# Replacements in a minibinder for Toxocara canis glutathione transferase

A tryptophan on a loop of the glutathione transferase from Toxocara canis marks one end of this site, where both helices of a 65-residue minibinder meet it. From there the site runs across largely hydrophobic helices, edged with arginines and a lysine. Every structure and binding outcome here comes from computation, not experiment.

Target sequence: MRQLCCAGNIAQVLVVARAANWTLPRWRGLAGKTPMEEAQVDSIYDDYKDFVTELRPYFLVAAGMEKGDKAKLEKEVVIPARDKHVPAIEKFLAKSGSGYLVGKSVTWADLVISDSLATWETFVPSFLDGHSEVKKFVERIRELPNIKKWISERPKTPF

Starting binder: SPLEAMEKFLSVRDRNSQPVLNFVRDELSEDFGEEETEEAVEFVSDALAEVFEDHLEAIDDVLNS

Predicted structure:
Amino acid sequence: MRQLCCAGNIAQVLVVARAANWTLPRWRGLAGKTPMEEAQVDSIYDDYKDFVTELRPYFLVAAGMEKGDKAKLEKEVVIPARDKHVPAIEKFLAKSGSGYLVGKSVTWADLVISDSLATWETFVPSFLDGHSEVKKFVERIRELPNIKKWISERPKTPF
Amino acid sequence: SPLEAMEKFLSVRDRNSQPVLNFVRDELSEDFGEEETEEAVEFVSDALAEVFEDHLEAIDDVLNS
């Protein structure tokens, strides 16, 4: 329902949609394979959203919407936010031992977070410096055969 | 220019997201009907967009103020 996305309630709609849509085998495990895994996927995603929200002052200056010193904001906003939030991602990867954030197979959190991290790396090449396991995670998801296929087949653009 | 930089950011984000959505569609279409498959694709699409929602609202506020 398009009306559910109005008025800034997207987070509540996504939470409701995740709960409403998790029927084991229906998504072939993309939502997680147990209620515990689904709760972990939800928690990681929410923490990741908080991380990106903390980057907003940098984003507005980098996008030219506000005046500011981009290099200073990288040091004072981006790096502290990364150092606060990326360790949680590292802990999930270490705990699972599978190369995925939760469980032993890919979930939608892997897809969303790796895509977002890759986007940030494009615009801030140092974004994941010092976090090699997270860099490997992003590459691992992008090398999944069907994802790698679609990356290679997408139309070329100036960007 | 600020507008040009913003257009580049959104283009890169959307370009990175399309392979993910195609992957979701491919993975589910073998076991689910088109409607159920597209429901999952829409969920992931919304999750991808949600990550940047605060940034997009801030852009919209500036452009419309």

The binder's first helix sets F9 and V12 against target F123, and F23 against target L111 and I147. Its second helix follows target Y45, V52 and F59. Binder L28, F32, A40 and F43 gather around that tryptophan, W27.

Each round makes two replacements in the running best, so an outcome belongs to the pair. Replacements always name binder residues.

## Round 1: S11W and V44G

S11W with V44G is predicted to be very harmful. Binder S11 rests against target F159, and V44 grazes target W108 and V112, but the variant cannot be placed reliably. Tryptophan may crowd the first helix, or glycine may loosen the second. The starting design remains the running best.

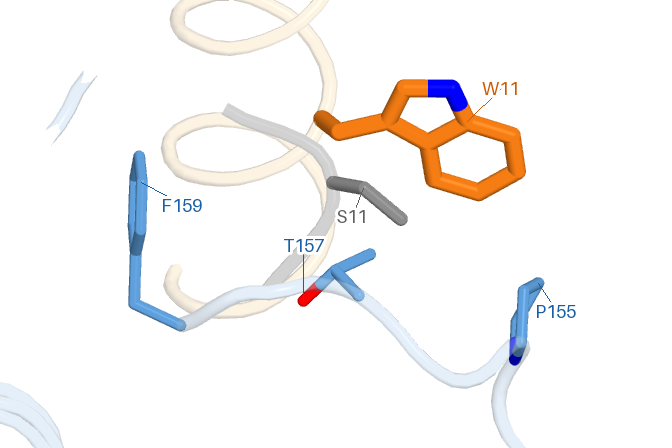
S11W near target P155, T157 and F159, with the old side chain gray, the new one orange and target residues blue. The close-ups each come from a single predicted structure, whose polar contacts are dashed; the discussion ignores those that don't recur across predictions.

## Round 2: A47Y and E53D

A47Y and E53D are predicted to do severe harm, and the pair is dropped. Binder A47 nestles against target Y45 and W108, with a backbone hydrogen bond to Y45, while E53 has no lasting partner. No trustworthy complex emerges, plausibly because a tyrosine ring cannot fit where a methyl group sits.

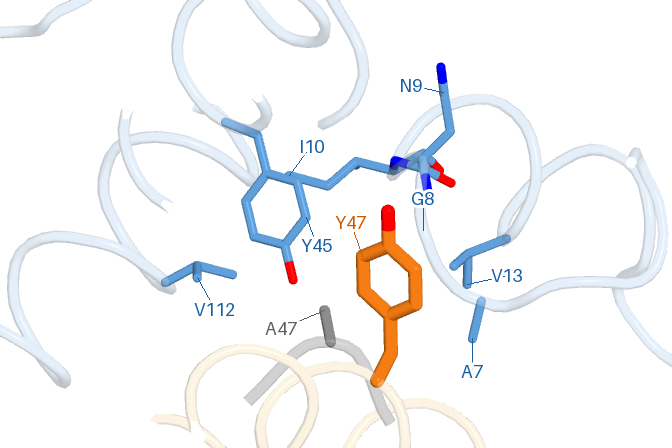
A47Y among target I10, V13, Y45 and V112.

## Round 3: M6A and F52M

M6A plus F52M is predicted to be helpful and becomes the running best. In the first helix, M6 only brushes target A63, whereas A6 settles against target M65, and binder A5 gains target G64. In the second, F52 lies against target V52 and W120, but M52 merely skims V52. Hydrogen bonds to target D115 and T53 also disappear. Less bulk may let the helices seat better, though the contacts do not clearly explain the gain.

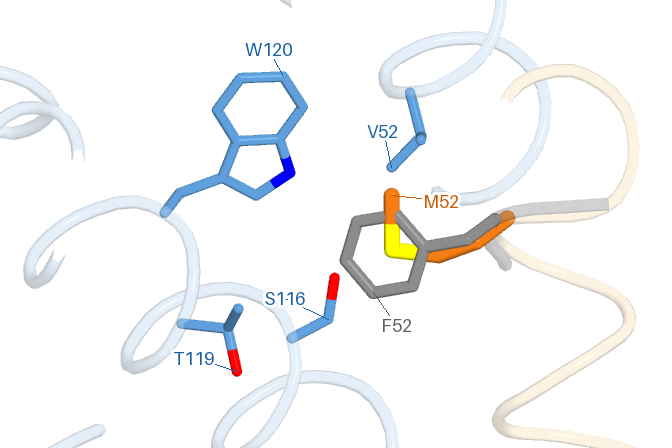
F52M beside target V52, T119 and W120.

## Round 4: R15E and F32Y

R15E with F32Y is predicted to be harmless, with no gain to carry forward. Binder R15 lies close to the like charge of target R154. Glutamate removes that pairing, keeps the backbone hydrogen bond to R154, and bonds to target T157 instead of P155. In the binder's loop, Y32 adds hydrogen bonds to the backbone of target W27 and R28 but leaves L24 and P25. These trades may simply balance.

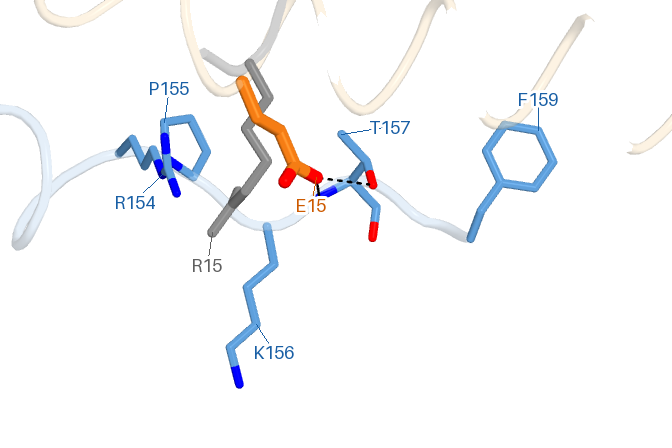
R15E alongside target R154, P155 and T157.

## Round 5: F9P and V20K

The prediction for F9P and V20K is strongly harmful, so neither stays. Binder F9 covers target F59, T119 and F123, and V20 meets target L111 and D115. The variant has no dependable modelled position. Proline removes the ring and disrupts helical hydrogen bonding, while lysine brings charge beside a leucine; either could be responsible.

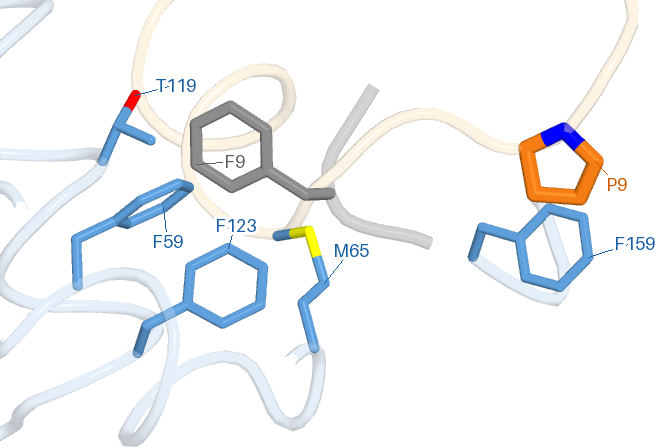
F9P near target F59, T119 and F123, with the variant laid onto the earlier design's pose.

## Round 6: V51T and A58S

V51T and A58S are predicted to be harmful and are set aside. Binder V51 touches target Y48, K49 and V52, but threonine keeps only Y48. Binder A58 leans on target L60, whereas serine just reaches R56. Each replacement adds a hydroxyl, which probably suits these largely nonpolar contacts poorly.

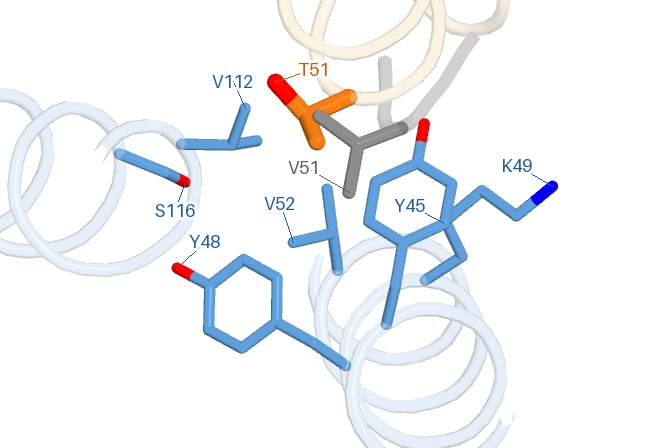
V51T facing target Y48, K49 and V52.

## Round 7: D31N and E39T

D31N with E39T makes no appreciable predicted difference, and the running best stands. Neutral N31 gives up the salt bridge from binder D31 to target R28, and binder E27 loses its backbone hydrogen bond there. T39 drops a faint contact with target N21. The salt bridge appears dispensable, perhaps because water competes for both charges.

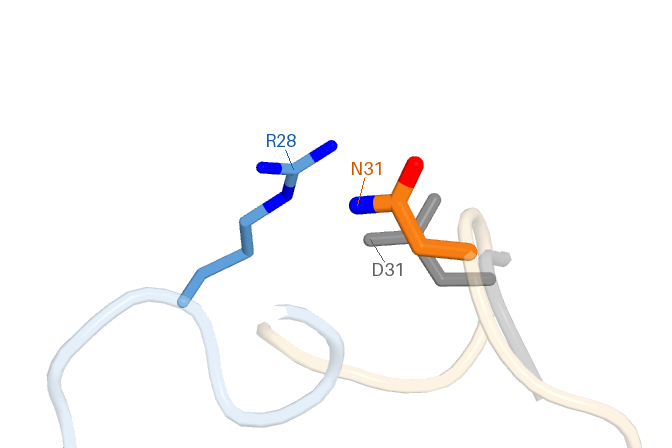
D31N next to target R28.

## Round 8: F23Y and F32Y

F23Y and F32Y are predicted to be harmless but are not adopted. Like binder F23, Y23 touches target L111, N146 and I147, though it exchanges V106 for L144. Binder Y32 stays against target W27 and again bonds to the backbone of R28. Keeping the aromatic rings probably preserves most of the fit.

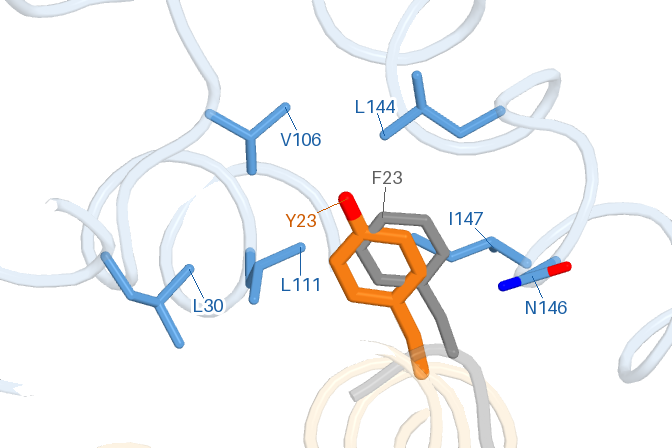
F23Y among target V106, L111, L144, N146 and I147.

## Round 9: E27G and D54L

Predicted to be very harmful, E27G with D54L is discarded. Binder G27 retains the backbone hydrogen bond to target R28. L54 loses the one D54 makes to target R56 and turns to K49 and V52, while binder V51 and H55 lose target V52 and R56, respectively. Glycine may weaken the first helix, or leucine may displace its neighbours on the second.

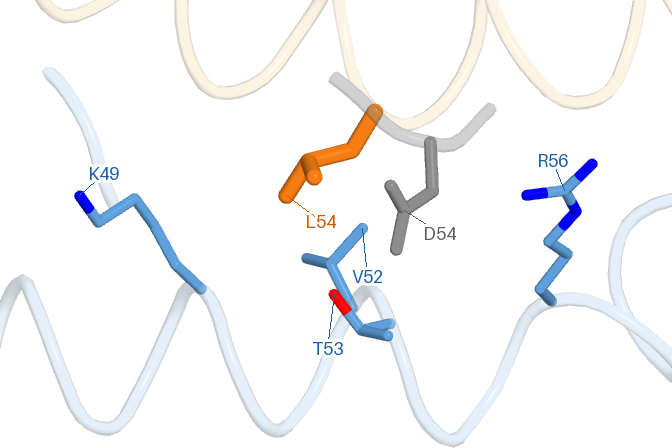
D54L near target K49, V52 and R56.

## Round 10: N16T and H55S

N16T plus H55S is predicted to be highly harmful, leaving the running best unchanged. Binder T16 keeps the hydrogen bond N16 makes to target T119 and swaps R154 for D115. Binder H55 bonds to the backbone of target V52 and lies against V52, R56 and F59; serine touches only F59 and W120. It may be too short to fill the ring's place.

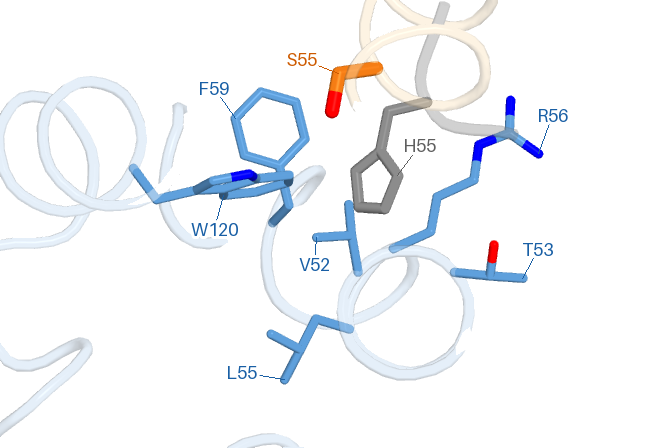
H55S amid target V52, R56, F59 and W120.

## Round 11: R15F and E27D

R15F and E27D are predicted to cause major harm and go no further. Binder R15 hydrogen-bonds to target R154 and P155, and E27 to target R28, but no reliable arrangement is found for the variant. Since glutamate is tolerated at binder position 15, lost positive charge is an unlikely cause. A rigid nonpolar ring may fit badly, or aspartate may weaken the helix.

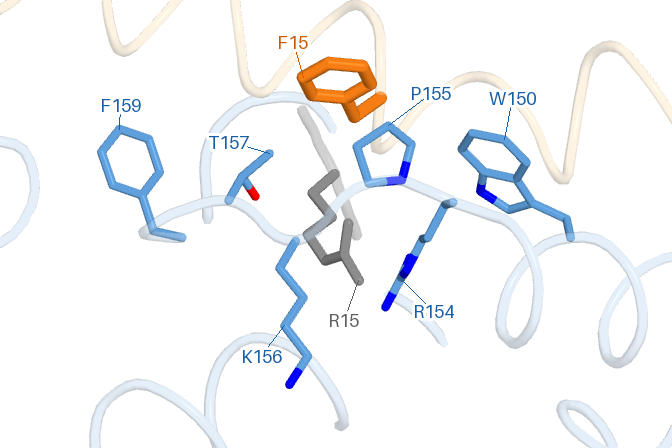
R15F by target W150, R154, P155 and T157.

## Round 12: A6V and D31L

A6V with D31L is predicted to be harmful and is not kept. Binder V6 has a weaker contact with target M65 than A6 does. L31 still touches target R28 but cannot form a salt bridge, and binder E27 forms one instead. Given round 7, a branched side chain at position 6 or a greasy one at 31 is a likelier cause than the lost charge.

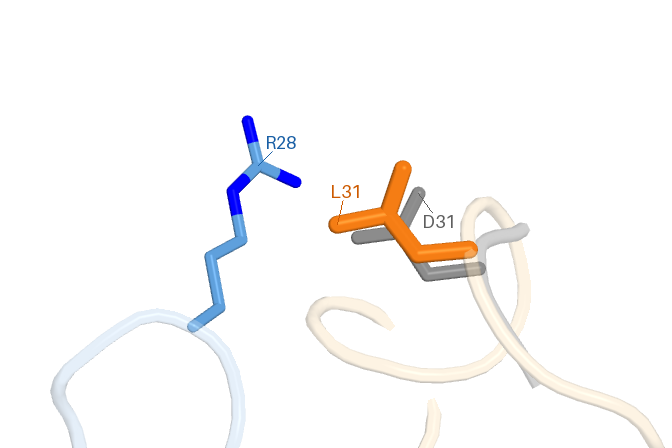
D31L beside target R28.

## Round 13: A40S and A47I

The pair A40S and A47I is predicted to be harmful, so both alanines stay. Binder S40 loses the contact A40 has with target W27. I47 keeps target Y45 and W108 and adds V112, but forfeits the backbone hydrogen bond to Y45. As in round 2, extra bulk here may hold the helix away.

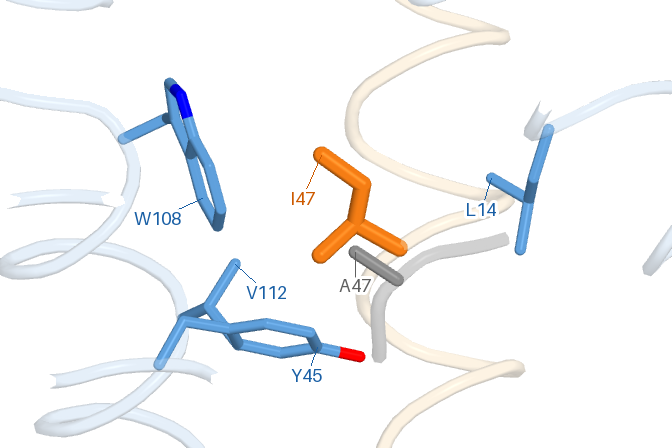
A47I against target L14, Y45, W108 and V112.

## Round 14: A5S and V44A

A5S and V44A are predicted to be very harmful and are left behind. Binder S5 trades target G64 for a hydrogen bond to the backbone of A63. A44 sits against target W108, yet binder A40 loses target W27 and binder L28 loses target L30. With round 1, this hints that valine supports the binder's shape despite its light target contacts.

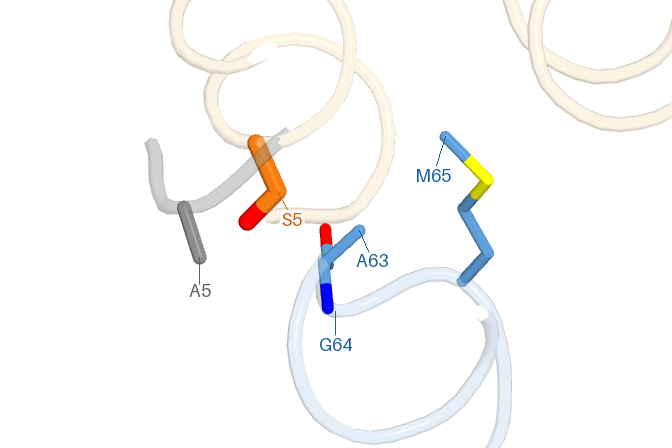
A5S near target A63, G64 and M65.

## Round 15: S11E and P19D

For S11E with P19D the prediction is harmful, and the running best holds. Binder S11 touches target F159 and P19 touches target W150 and I151, but neither acidic successor keeps a stable contact. Nearby, binder V12 loses target F123 and binder R15 loses target R154. Carboxylates probably favor water over these hydrophobic surfaces.

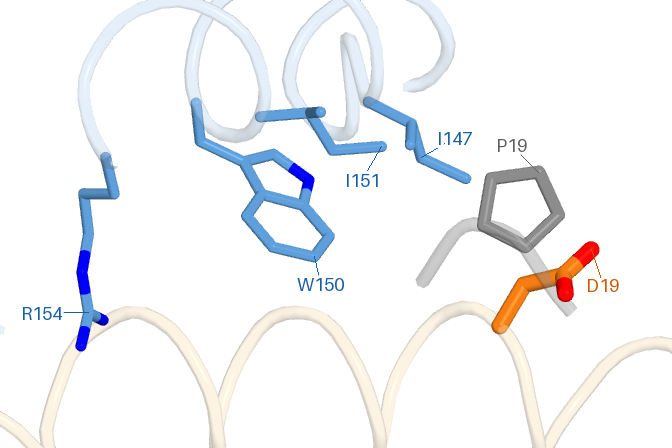
P19D opposite target I147, W150, I151 and R154.

## Round 16: D31W and F43Q

D31W and F43Q are predicted to be harmful, and neither is retained. Binder W31 finds no lasting partner in place of target R28. Binder F43 spans target W27 and W108, whereas glutamine only grazes W27. Losing an aromatic ring between tryptophans is a plausible cost, though the bulk at position 31 may contribute.

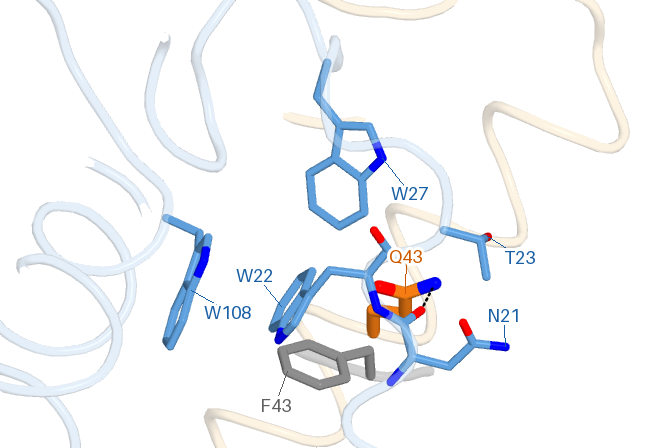
F43Q near target W27 and W108.

## Round 17: P19L and A49Y

P19L with A49Y is predicted to be helpful and becomes the running best. Binder L19 keeps proline's contacts with target W150 and I151 and extends to R154. Leucine offers more nonpolar surface and restores a backbone amide to the helix, both plausible benefits. Neither A49 nor Y49 holds a target contact, though an indirect contribution cannot be excluded.

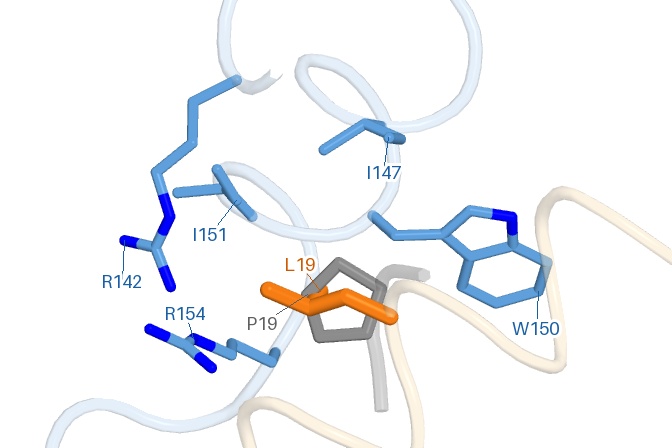
P19L beside target W150, I151 and R154.

## Round 18: V12A and S17Y

V12A and S17Y are predicted to be severely harmful and are not carried forward. Binder V12 meets target T122, F123 and F159; alanine keeps only F159 and picks up T157. Y17, like S17, hardly reaches target D115. The whole binder shifts, and its K8 leaves target F123 and F159. Valine may anchor this stretch, or tyrosine may crowd it.

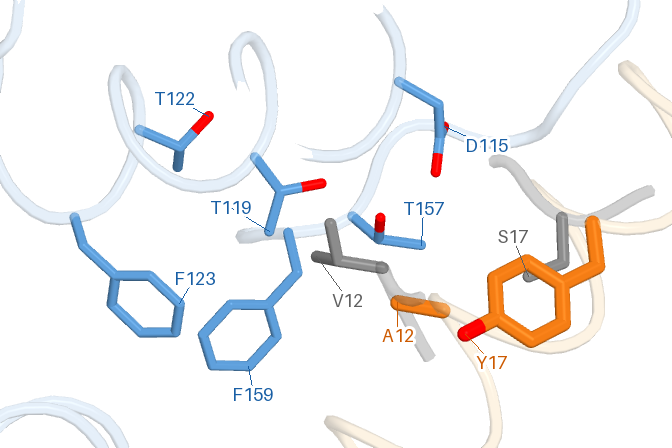
V12A and S17Y near target D115, T122, F123 and F159.

## The overall best design

The design from round 17 carries M6A, P19L, A49Y and F52M. It is predicted to bind far better than the start, with a confidently modelled interface.

Final binder: SPLEAAEKFLSVRDRNSQLVLNFVRDELSEDFGEEETEEAVEFVSDALYEVMEDHLEAIDDVLNS

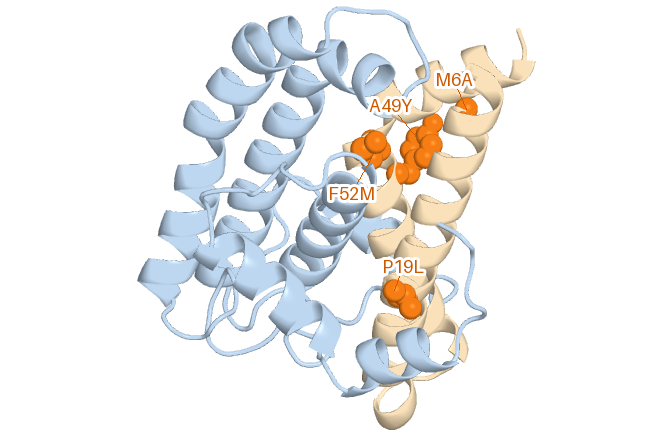
The final complex, with the target pale blue, the binder pale orange and side chains that differ from the start as orange spheres.

## What this target wants

The predictions favor hydrophobic coverage along both binder helices, although paired replacements leave each position's share uncertain. On the first, they favor F9 and V12 around target F123, leucine at 19 against target W150 and I151, and V20 with phenylalanine or tyrosine at 23 over target L111. Binder N16 supplies a hydrogen bond to target T119.

On the second, they favor F43 between target W27 and W108, valine at 44 and 51, and H55 against target V52, R56 and F59. Alanine suits the close approaches at binder positions 5, 6, 40, 47 and 58.

The edges appear more forgiving: binder position 15 accepts arginine or glutamate, 31 aspartate or asparagine, and 32 phenylalanine or tyrosine. The predictions argue against added bulk at 11 or 47, large hydrophobic residues at 31, new glycine or proline within the helices, and polar or charged groups in place of hydrophobic contacts.